Designing a helical minibinder against olfactomedin-like protein 2B

A binder for this site on olfactomedin-like protein 2B, from Eupercaria, has to lay helices across an uneven surface. Strands present aliphatic and aromatic side chains, while neighbouring loops mix greasy residues with polar and charged ones. The chemical problem is to shield the nonpolar groups from water without leaving a buried polar group short of a partner. Every structure and binding outcome here comes from computation, not measurement.

Target sequence: VQFAVDESGLWLLYPALDTEGFHQEVILLLHLRHRDLQPIQSFRTGLRRGRYGNSFLVCGVLYAVNSMEHRYANVTYAFDTHTLTHTVPSLAFTNMHTHTSQVAYCPMDKKLYAWDNAHQMTYDLVFAY

Starting binder, 91 residues: SESLVSRIYRRVLDELARTPSPAKAFTLSLVMQALIGVSSPRNARRLTRIHRAMRRTLRAHAAGRLSDAGFARRIARARDRFLAVVRRIQS

Predicted structure:
Amino acid sequence: VQFAVDESGLWLLYPALDTEGFHQEVILLLHLRHRDLQPIQSFRTGLRRGRYGNSFLVCGVLYAVNSMEHRYANVTYAFDTHTLTHTVPSLAFTNMHTHTSQVAYCPMDKKLYAWDNAHQMTYDLVFAY
Amino acid sequence: SESLVSRIYRRVLDELARTPSPAKAFTLSLVMQALIGVSSPRNARRLTRIHRAMRRTLRAHAAGRLSDAGFARRIARARDRFLAVVRRIQS
């Protein structure tokens, strides 16, 4: 279970198990109501637990990196909550210290923060407007 | 359904009860900041105090001025205070 924050608000990444009525090891993306933190909308992603490294949300799109240990990795999964479609992008992502345990997007400064072998890393995200 | 929603909410509370890593604590500080903007004035004041304490703790730990054990104690206290506010938000 992982919280996330982006421009659309609060989110939860919830790993669903077979005992909870979902197929195998899928990740649910839950949009949370600020007032009471209750799920207001859920999205079944194609993100399989254990198939990807770190994930993060920006502007309502879930991105996943294909490795947390490979120095030169790629964002290879994107799920757009507005269109309910996913793509396989190939955007470079560098795990400078070869063990990024978590990534967090901060919508207030539009930067991606990462914890890579106990080093706090900051990545600038450039958005086309 | 309400059954799935209730199970998810309980799982969220269980996760909040765990001692957060520095990365999870950073994410919780972002959650608090987002909630401040949409909370009642009373709850916004409570969240602001917790958020500031959490930010100070994160900065001190990142700078090496706070041990891992000291970090864990302060973050657990801030987490408990946040959980109390979350419960008050529930009507």

Each step applies one or two mutations to the best design so far, and they are carried forward only if predicted binding improves.

Step 1 is E15Y/L35V. The binder's E15, on helix 1, only grazes target V1, while its L35, on helix 2, rests against target L10, H34 and L37. Predicted affinity for the target worsens sharply, and both mutations are dropped. The variant cannot be placed reliably, so there are no new contacts to read. A shorter side chain may leave the patch under position 35 uncovered, but the tyrosine could also be responsible.

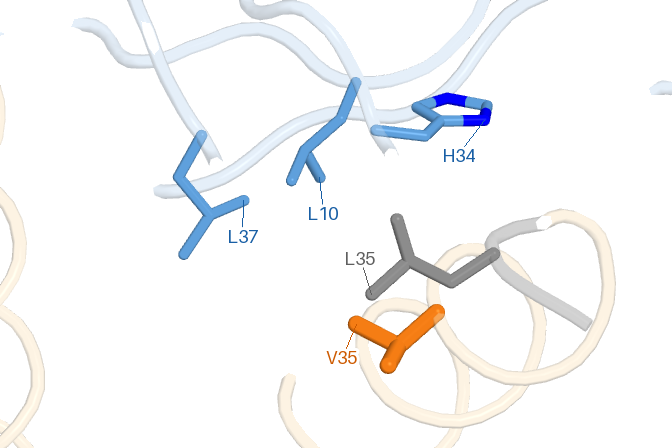
L35V beside target L10, H34 and L37, with the old side chain in gray, the new one in orange and target residues in blue. Only one of the repeated predictions is pictured each time, with dashes for its possible hydrogen bonds; a bond that most other predictions lack is treated as absent in the text.

Step 2, L35Y, changes only that leucine against target L10, H34 and L37. The mutation is predicted to be strongly affinity-reducing and is discarded. Again no dependable pose emerges. A likely reading is that a rigid ring with a hydroxyl fits poorly where leucine meets other leucines.

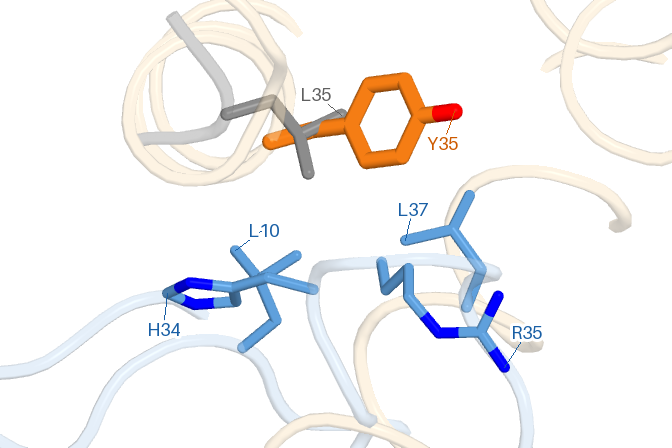
L35Y, with the variant laid onto the earlier design's pose, near target L10, H34, R35 and L37.

Step 3 is L4H, at a helix 1 leucine with no consistent target contact. Modelled binding holds steady versus the best design so far, so leucine stays. The histidine brushes target Y14, and binder R11 loses touch with target V1. Position 4 seems too peripheral in this pose to matter much.

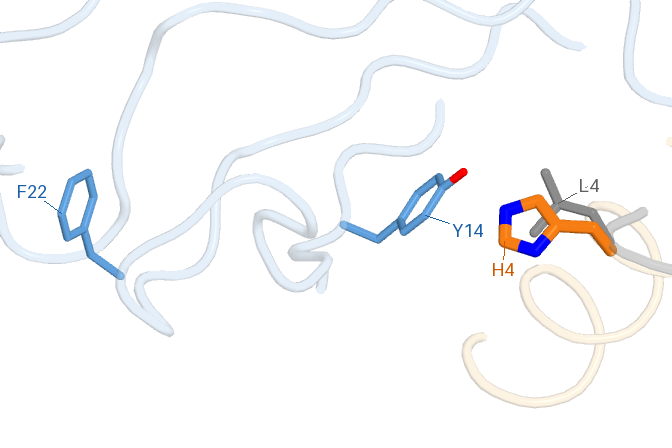
L4H with target Y14 and F22.

Step 4 is F26L/L30Q, both on helix 2. Binder F26 lies against target A104, Y113 and W115, and binder L30 against target V5 and C106. Computed affinity falls steeply, and the starting design remains in place. The variant has no trustworthy pose. Shrinking an aromatic residue and putting an amide on a nonpolar patch could each be costly, and this pair cannot separate them.

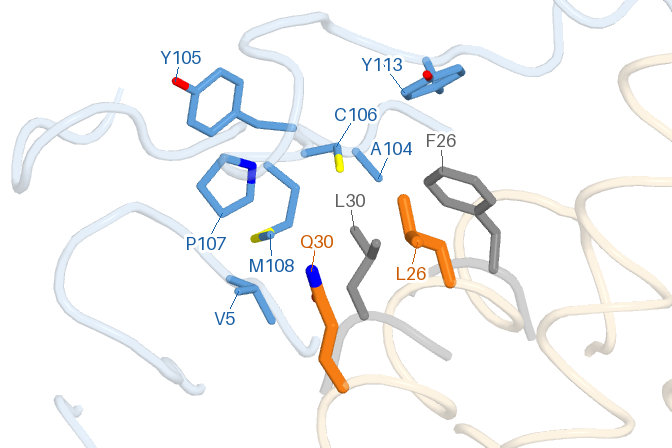
F26L/L30Q among target residues including V5, A104, C106 and Y113.

Step 5 is I8G/Y9F, on helix 1. Binder I8 sits on target Y14 and L30, while binder Y9 just reaches target L37. The pair is predicted to be affinity-enhancing, and both are carried forward. G8 only skims target V1, L12 and Y14, but F9 settles among target F3, L12, L32 and L37. Binder L4, V5 and Q90 gain packing against target L30, L32 and L37 respectively, while binder L30 and L35 ease off target V5 and L37. Removing the hydroxyl plausibly lets the ring enter a greasy patch, though neither mutation is tested alone.

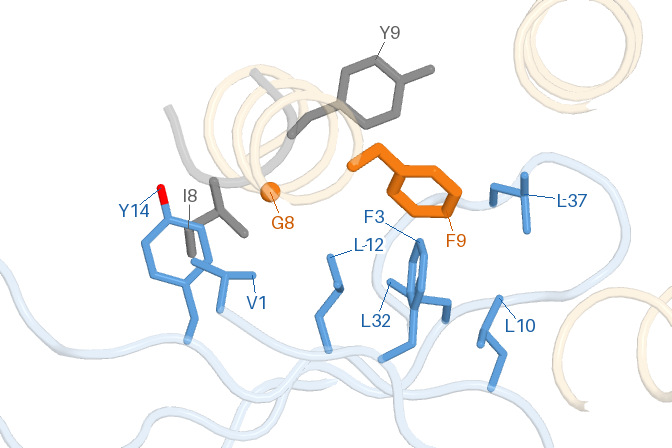
I8G/Y9F, with the earlier binder laid onto the variant's pose, near target F3, L12, Y14, L32 and L37.

Step 6 is A34Y, at a helix 2 alanine that touches only target V5. Predicted binding improves over the best design so far, and the tyrosine is kept. It still meets target V5 and extends to G9, L10 and H34, while binder V38 gains a backbone hydrogen bond to target H34. This single mutation earns the credit, probably because the ring covers surface that a methyl group cannot reach.

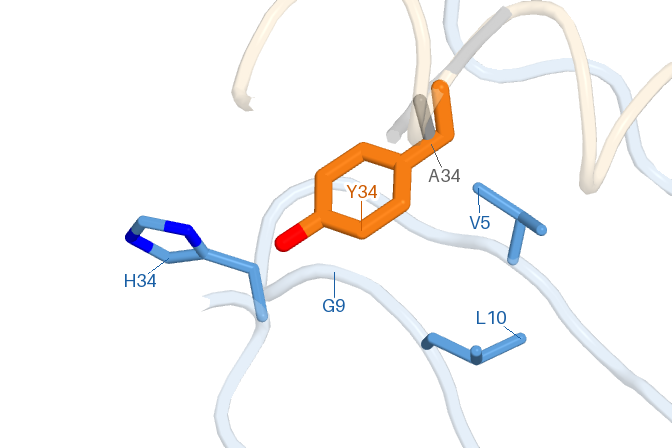
A34Y with target V5, G9, L10 and H34.

Step 7 is A23V/T27Q. On helix 2, A23 contacts target Q102 and W115, and T27 touches target F3 and hydrogen-bonds to Q102. Predicted affinity is maintained, and neither is kept. V23 adds target V103 and A114, while Q27 bonds to the backbone of target F3 and leans on A104. Binder P22 and F26 also gain contacts, but binder V5 leaves target P39, and binder F9 leaves target L12 and L32. Gains and losses may cancel.

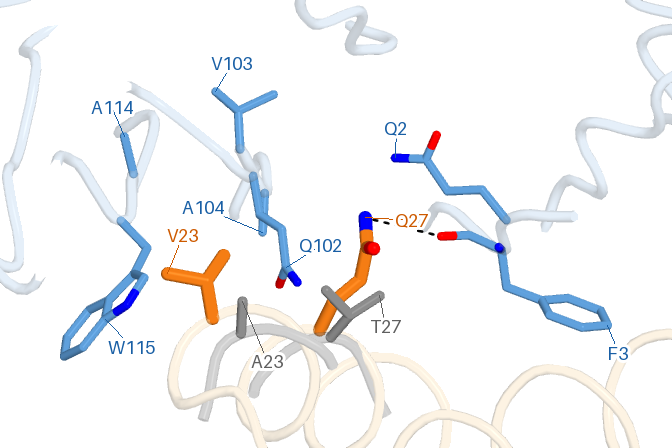
A23V/T27Q with target F3, Q102, V103, A104, A114 and W115.

Step 8 is F26M/T27Q, replacing the binder's ring on target A104, Y113 and W115 and its threonine beside target F3 and Q102. The pair is computed to be affinity-neutral and is set aside. M26 retains only target Y113, and Q27 again bonds to the target F3 backbone. Either the ring is dispensable or the glutamine compensates for it.

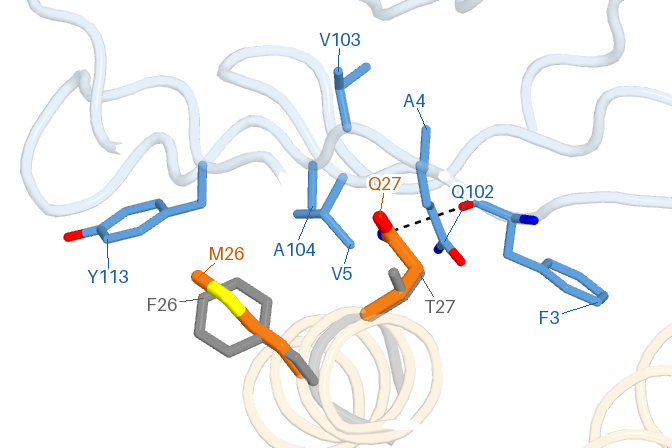
F26M/T27Q near target F3, Q102, A104 and Y113.

Step 9 is V31L/I89N. Binder V31, on helix 2, nestles against target F3, V5 and L10, and binder I89, on helix 4, against target D36 and L37. Modelled binding deteriorates badly versus the best design so far, so both are rejected. L31 keeps target F3 and L10, N89 makes no lasting contact, and helix 1 loses some packing. The cost may come from releasing the target loop, from crowding at position 31, or from both.

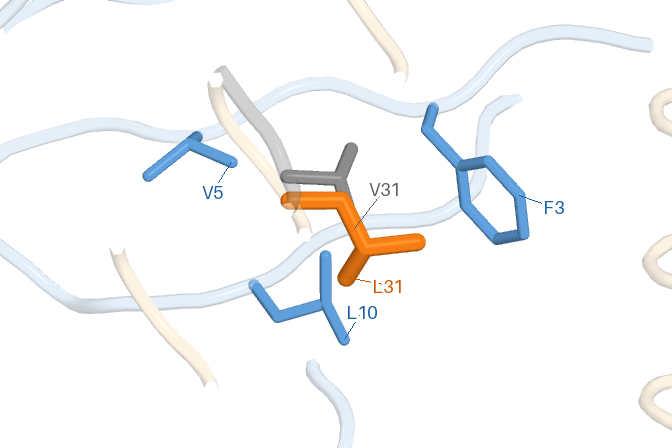
V31L with target F3, V5 and L10.

Step 10 is G8L/V86L. Binder G8 lies lightly against target V1, L12 and Y14, and V86, on helix 4, touches target L37. Expected affinity is about unchanged, and the pair is not adopted. L8 now packs against those same neighbours, and L86 stays on target L37, but binder L4 loses target Y14. A bulky residue appears acceptable at position 8, which suggests that glycine's small size is not essential.

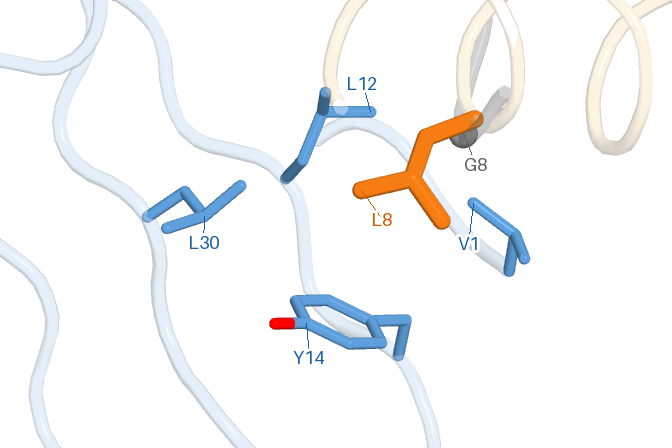
G8L with target V1, L12, Y14 and L30.

Step 11 is A23V alone, at the binder alanine against target Q102 and W115. The prediction is affinity-neutral, so alanine stays. Valine adds target A114, but binder V5 and F9 shed the same contacts as in step 7, and binder R11 comes near the like-charged target R49. There seems to be room for valine, with no net reward for filling it.

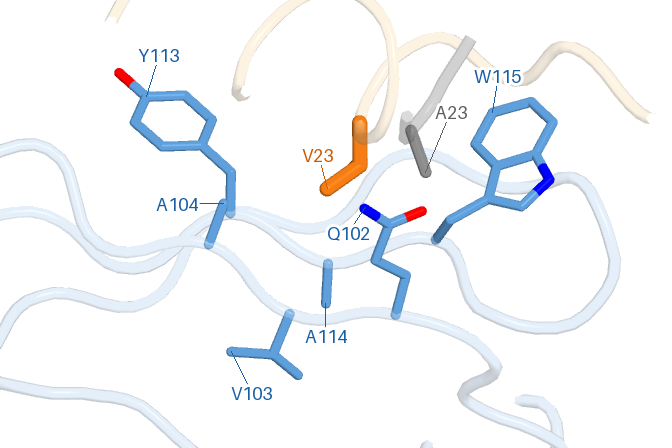
A23V near target Q102, A114 and W115.

Step 12 is F26L alone, at the binder ring on target A104, Y113 and W115. Computed binding holds level with the best design so far, which keeps phenylalanine. Leucine still reaches target Y113 and W115, and binder P22 picks up W115, so an aliphatic group apparently serves. This points to L30Q as the likelier cause of the loss in step 4, although the binder has changed since then.

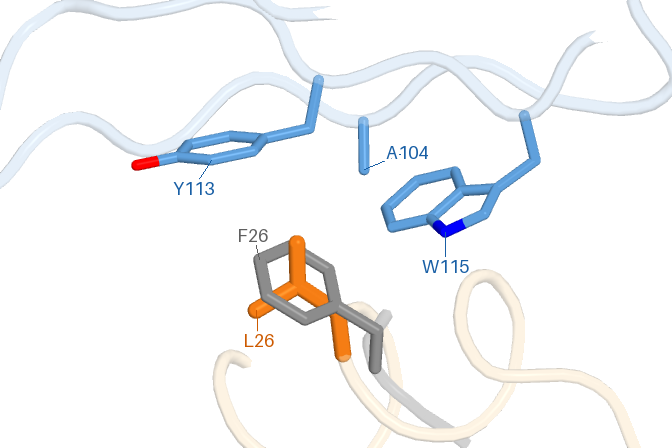
F26L with target A104, Y113 and W115.

Step 13 is V5T/L35E. Binder V5, on helix 1, contacts target L32 and P39, while binder L35 now only grazes target L37. Predicted affinity worsens greatly, and both are discarded. The pose shifts: T5 keeps only target P39, E35 hydrogen-bonds to target H34, and binder F9 and R11 lose contacts. Both mutations bring polar groups toward leucines, and the new bond probably fails to repay the cost of stripping away their water.

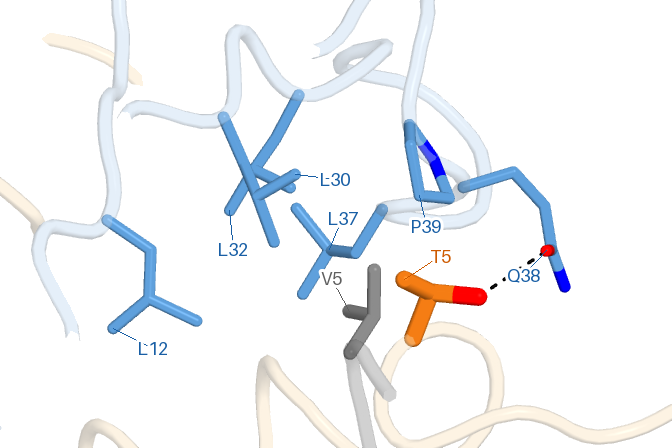
V5T near target L12, L30, L32 and P39.

Step 14 is R7M/F26V. Binder R7, on helix 1, hydrogen-bonds to target Y14, and binder F26 covers target A104, Y113 and W115. The pair is modelled as affinity-neutral and is left behind. M7 has no regular partner, and V26 touches only target W115. Neither the arginine's bond nor the full ring seems to contribute much.

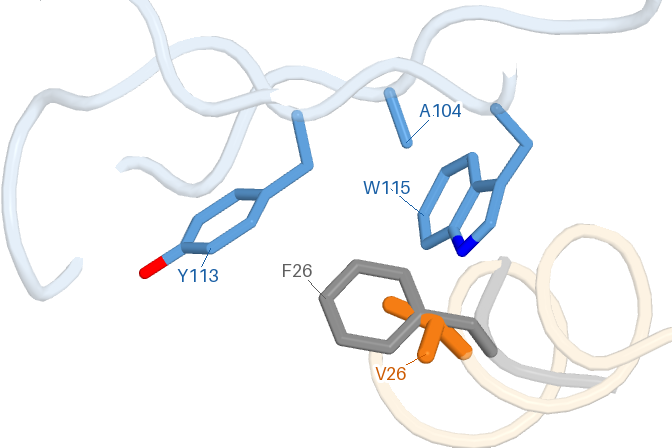
F26V with target A104, Y113 and W115.

Step 15 is T27Q/V38T, on helix 2. T27 touches target F3 and bonds to Q102, while V38 rests on target H34 and makes a backbone hydrogen bond to it. Predicted binding improves on the best design so far, and both are carried forward. Q27 bonds to the target F3 backbone, and T38 stays against H34 without the hydrogen bond. Binder L35 regains target L37 and binder Q90 bonds to its backbone, while binder V5 and F9 lose some packing. The contacts do not fully explain the gain, since both new bonds also appear in the neutral step 8, so the credit belongs to the pair.

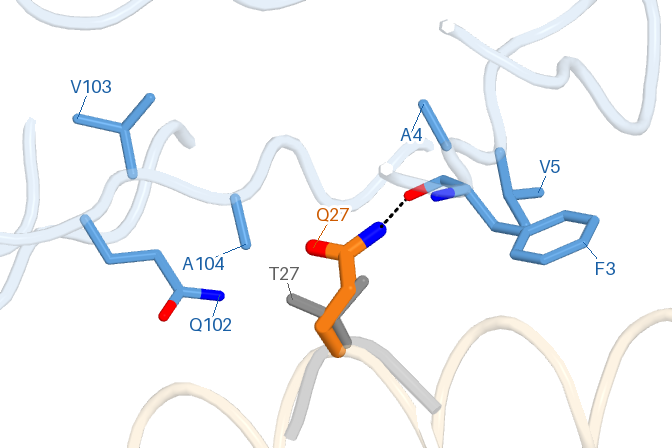
T27Q near target F3, A4, Q102 and A104.

Step 16 is L35F/I89W. Binder L35 sits on target L37, and binder I89 on target D36 and L37. Computed affinity drops by a wide margin, and neither is kept. F35 spreads over target L10, H34 and L37, but W89 only brushes target R35, and binder Q90 loses its bond to the L37 backbone. The larger rings may disturb the fit around this loop, even though one of them touches more of the target.

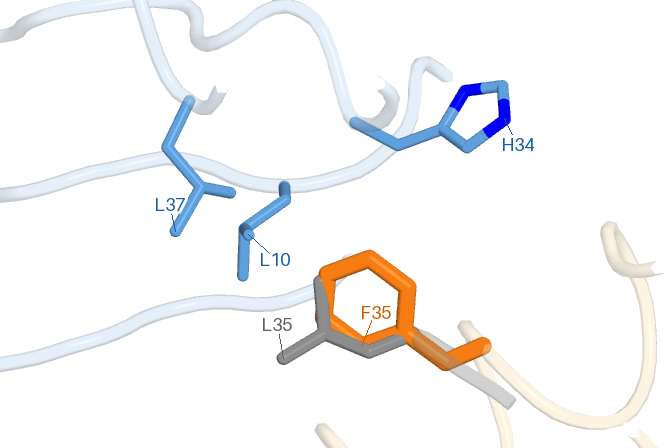
L35F with target L10, H34 and L37.

Step 17 is V5I/V31W. Binder V5 contacts target L32, and binder V31 contacts target L10. The pair is predicted to be affinity-reducing and is dropped. I5 stays on target L32, while W31 trades target L10 for F3, and binder Q27 gains contacts with target Q102 and A104. Tryptophan may be too large for the valine's place, though the isoleucine cannot be cleared.

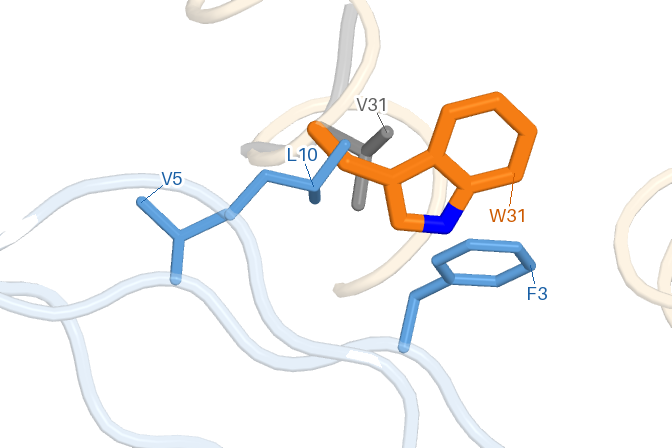
V31W with target F3, V5 and L10.

The best design overall comes from step 15. It carries I8G/Y9F/T27Q/A34Y/V38T, has a confidently modelled interface, and is predicted to bind far better than the start.

Final binder: SESLVSRGFRRVLDELARTPSPAKAFQLSLVMQYLIGTSSPRNARRLTRIHRAMRRTLRAHAAGRLSDAGFARRIARARDRFLAVVRRIQS

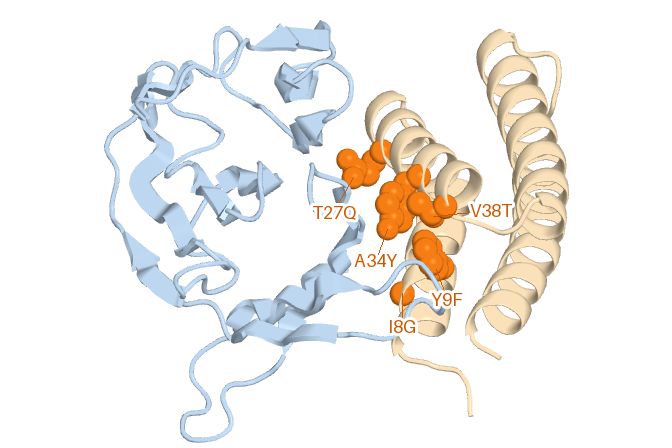
The whole final complex, with the target in pale blue, the binder in pale orange and side chains that differ from the start as orange spheres.

The predictions favor a mostly nonpolar face built from helices 1, 2 and 4. On helix 1, L4 covers target L12 and Y14, V5 meets target L32, and F9 and V12 meet target F3, with F9 favored in company with G8. On helix 2, the clearest single gain is tyrosine at position 34, spanning target V5, G9, L10 and H34. Binder Q27, bonding to the target F3 backbone, is favored together with T38. On helix 4, I89 and Q90 hold the target loop around L37 through packing and a hydrogen bond.

They also favor modest aliphatic side chains at binder positions 30, 31, 35 and 89: leucine, valine, leucine and isoleucine. Every variant that replaces one of these fares worse, though only L35Y is tested alone. Binder positions 7, 8, 23 and 26 look more forgiving, and position 26 accepts several nonpolar shapes beside target Y113 and W115. The changes to avoid, as predicted, are polar or charged groups at binder positions 30, 35 and 89, and aromatic bulk at 31, 35 and 89.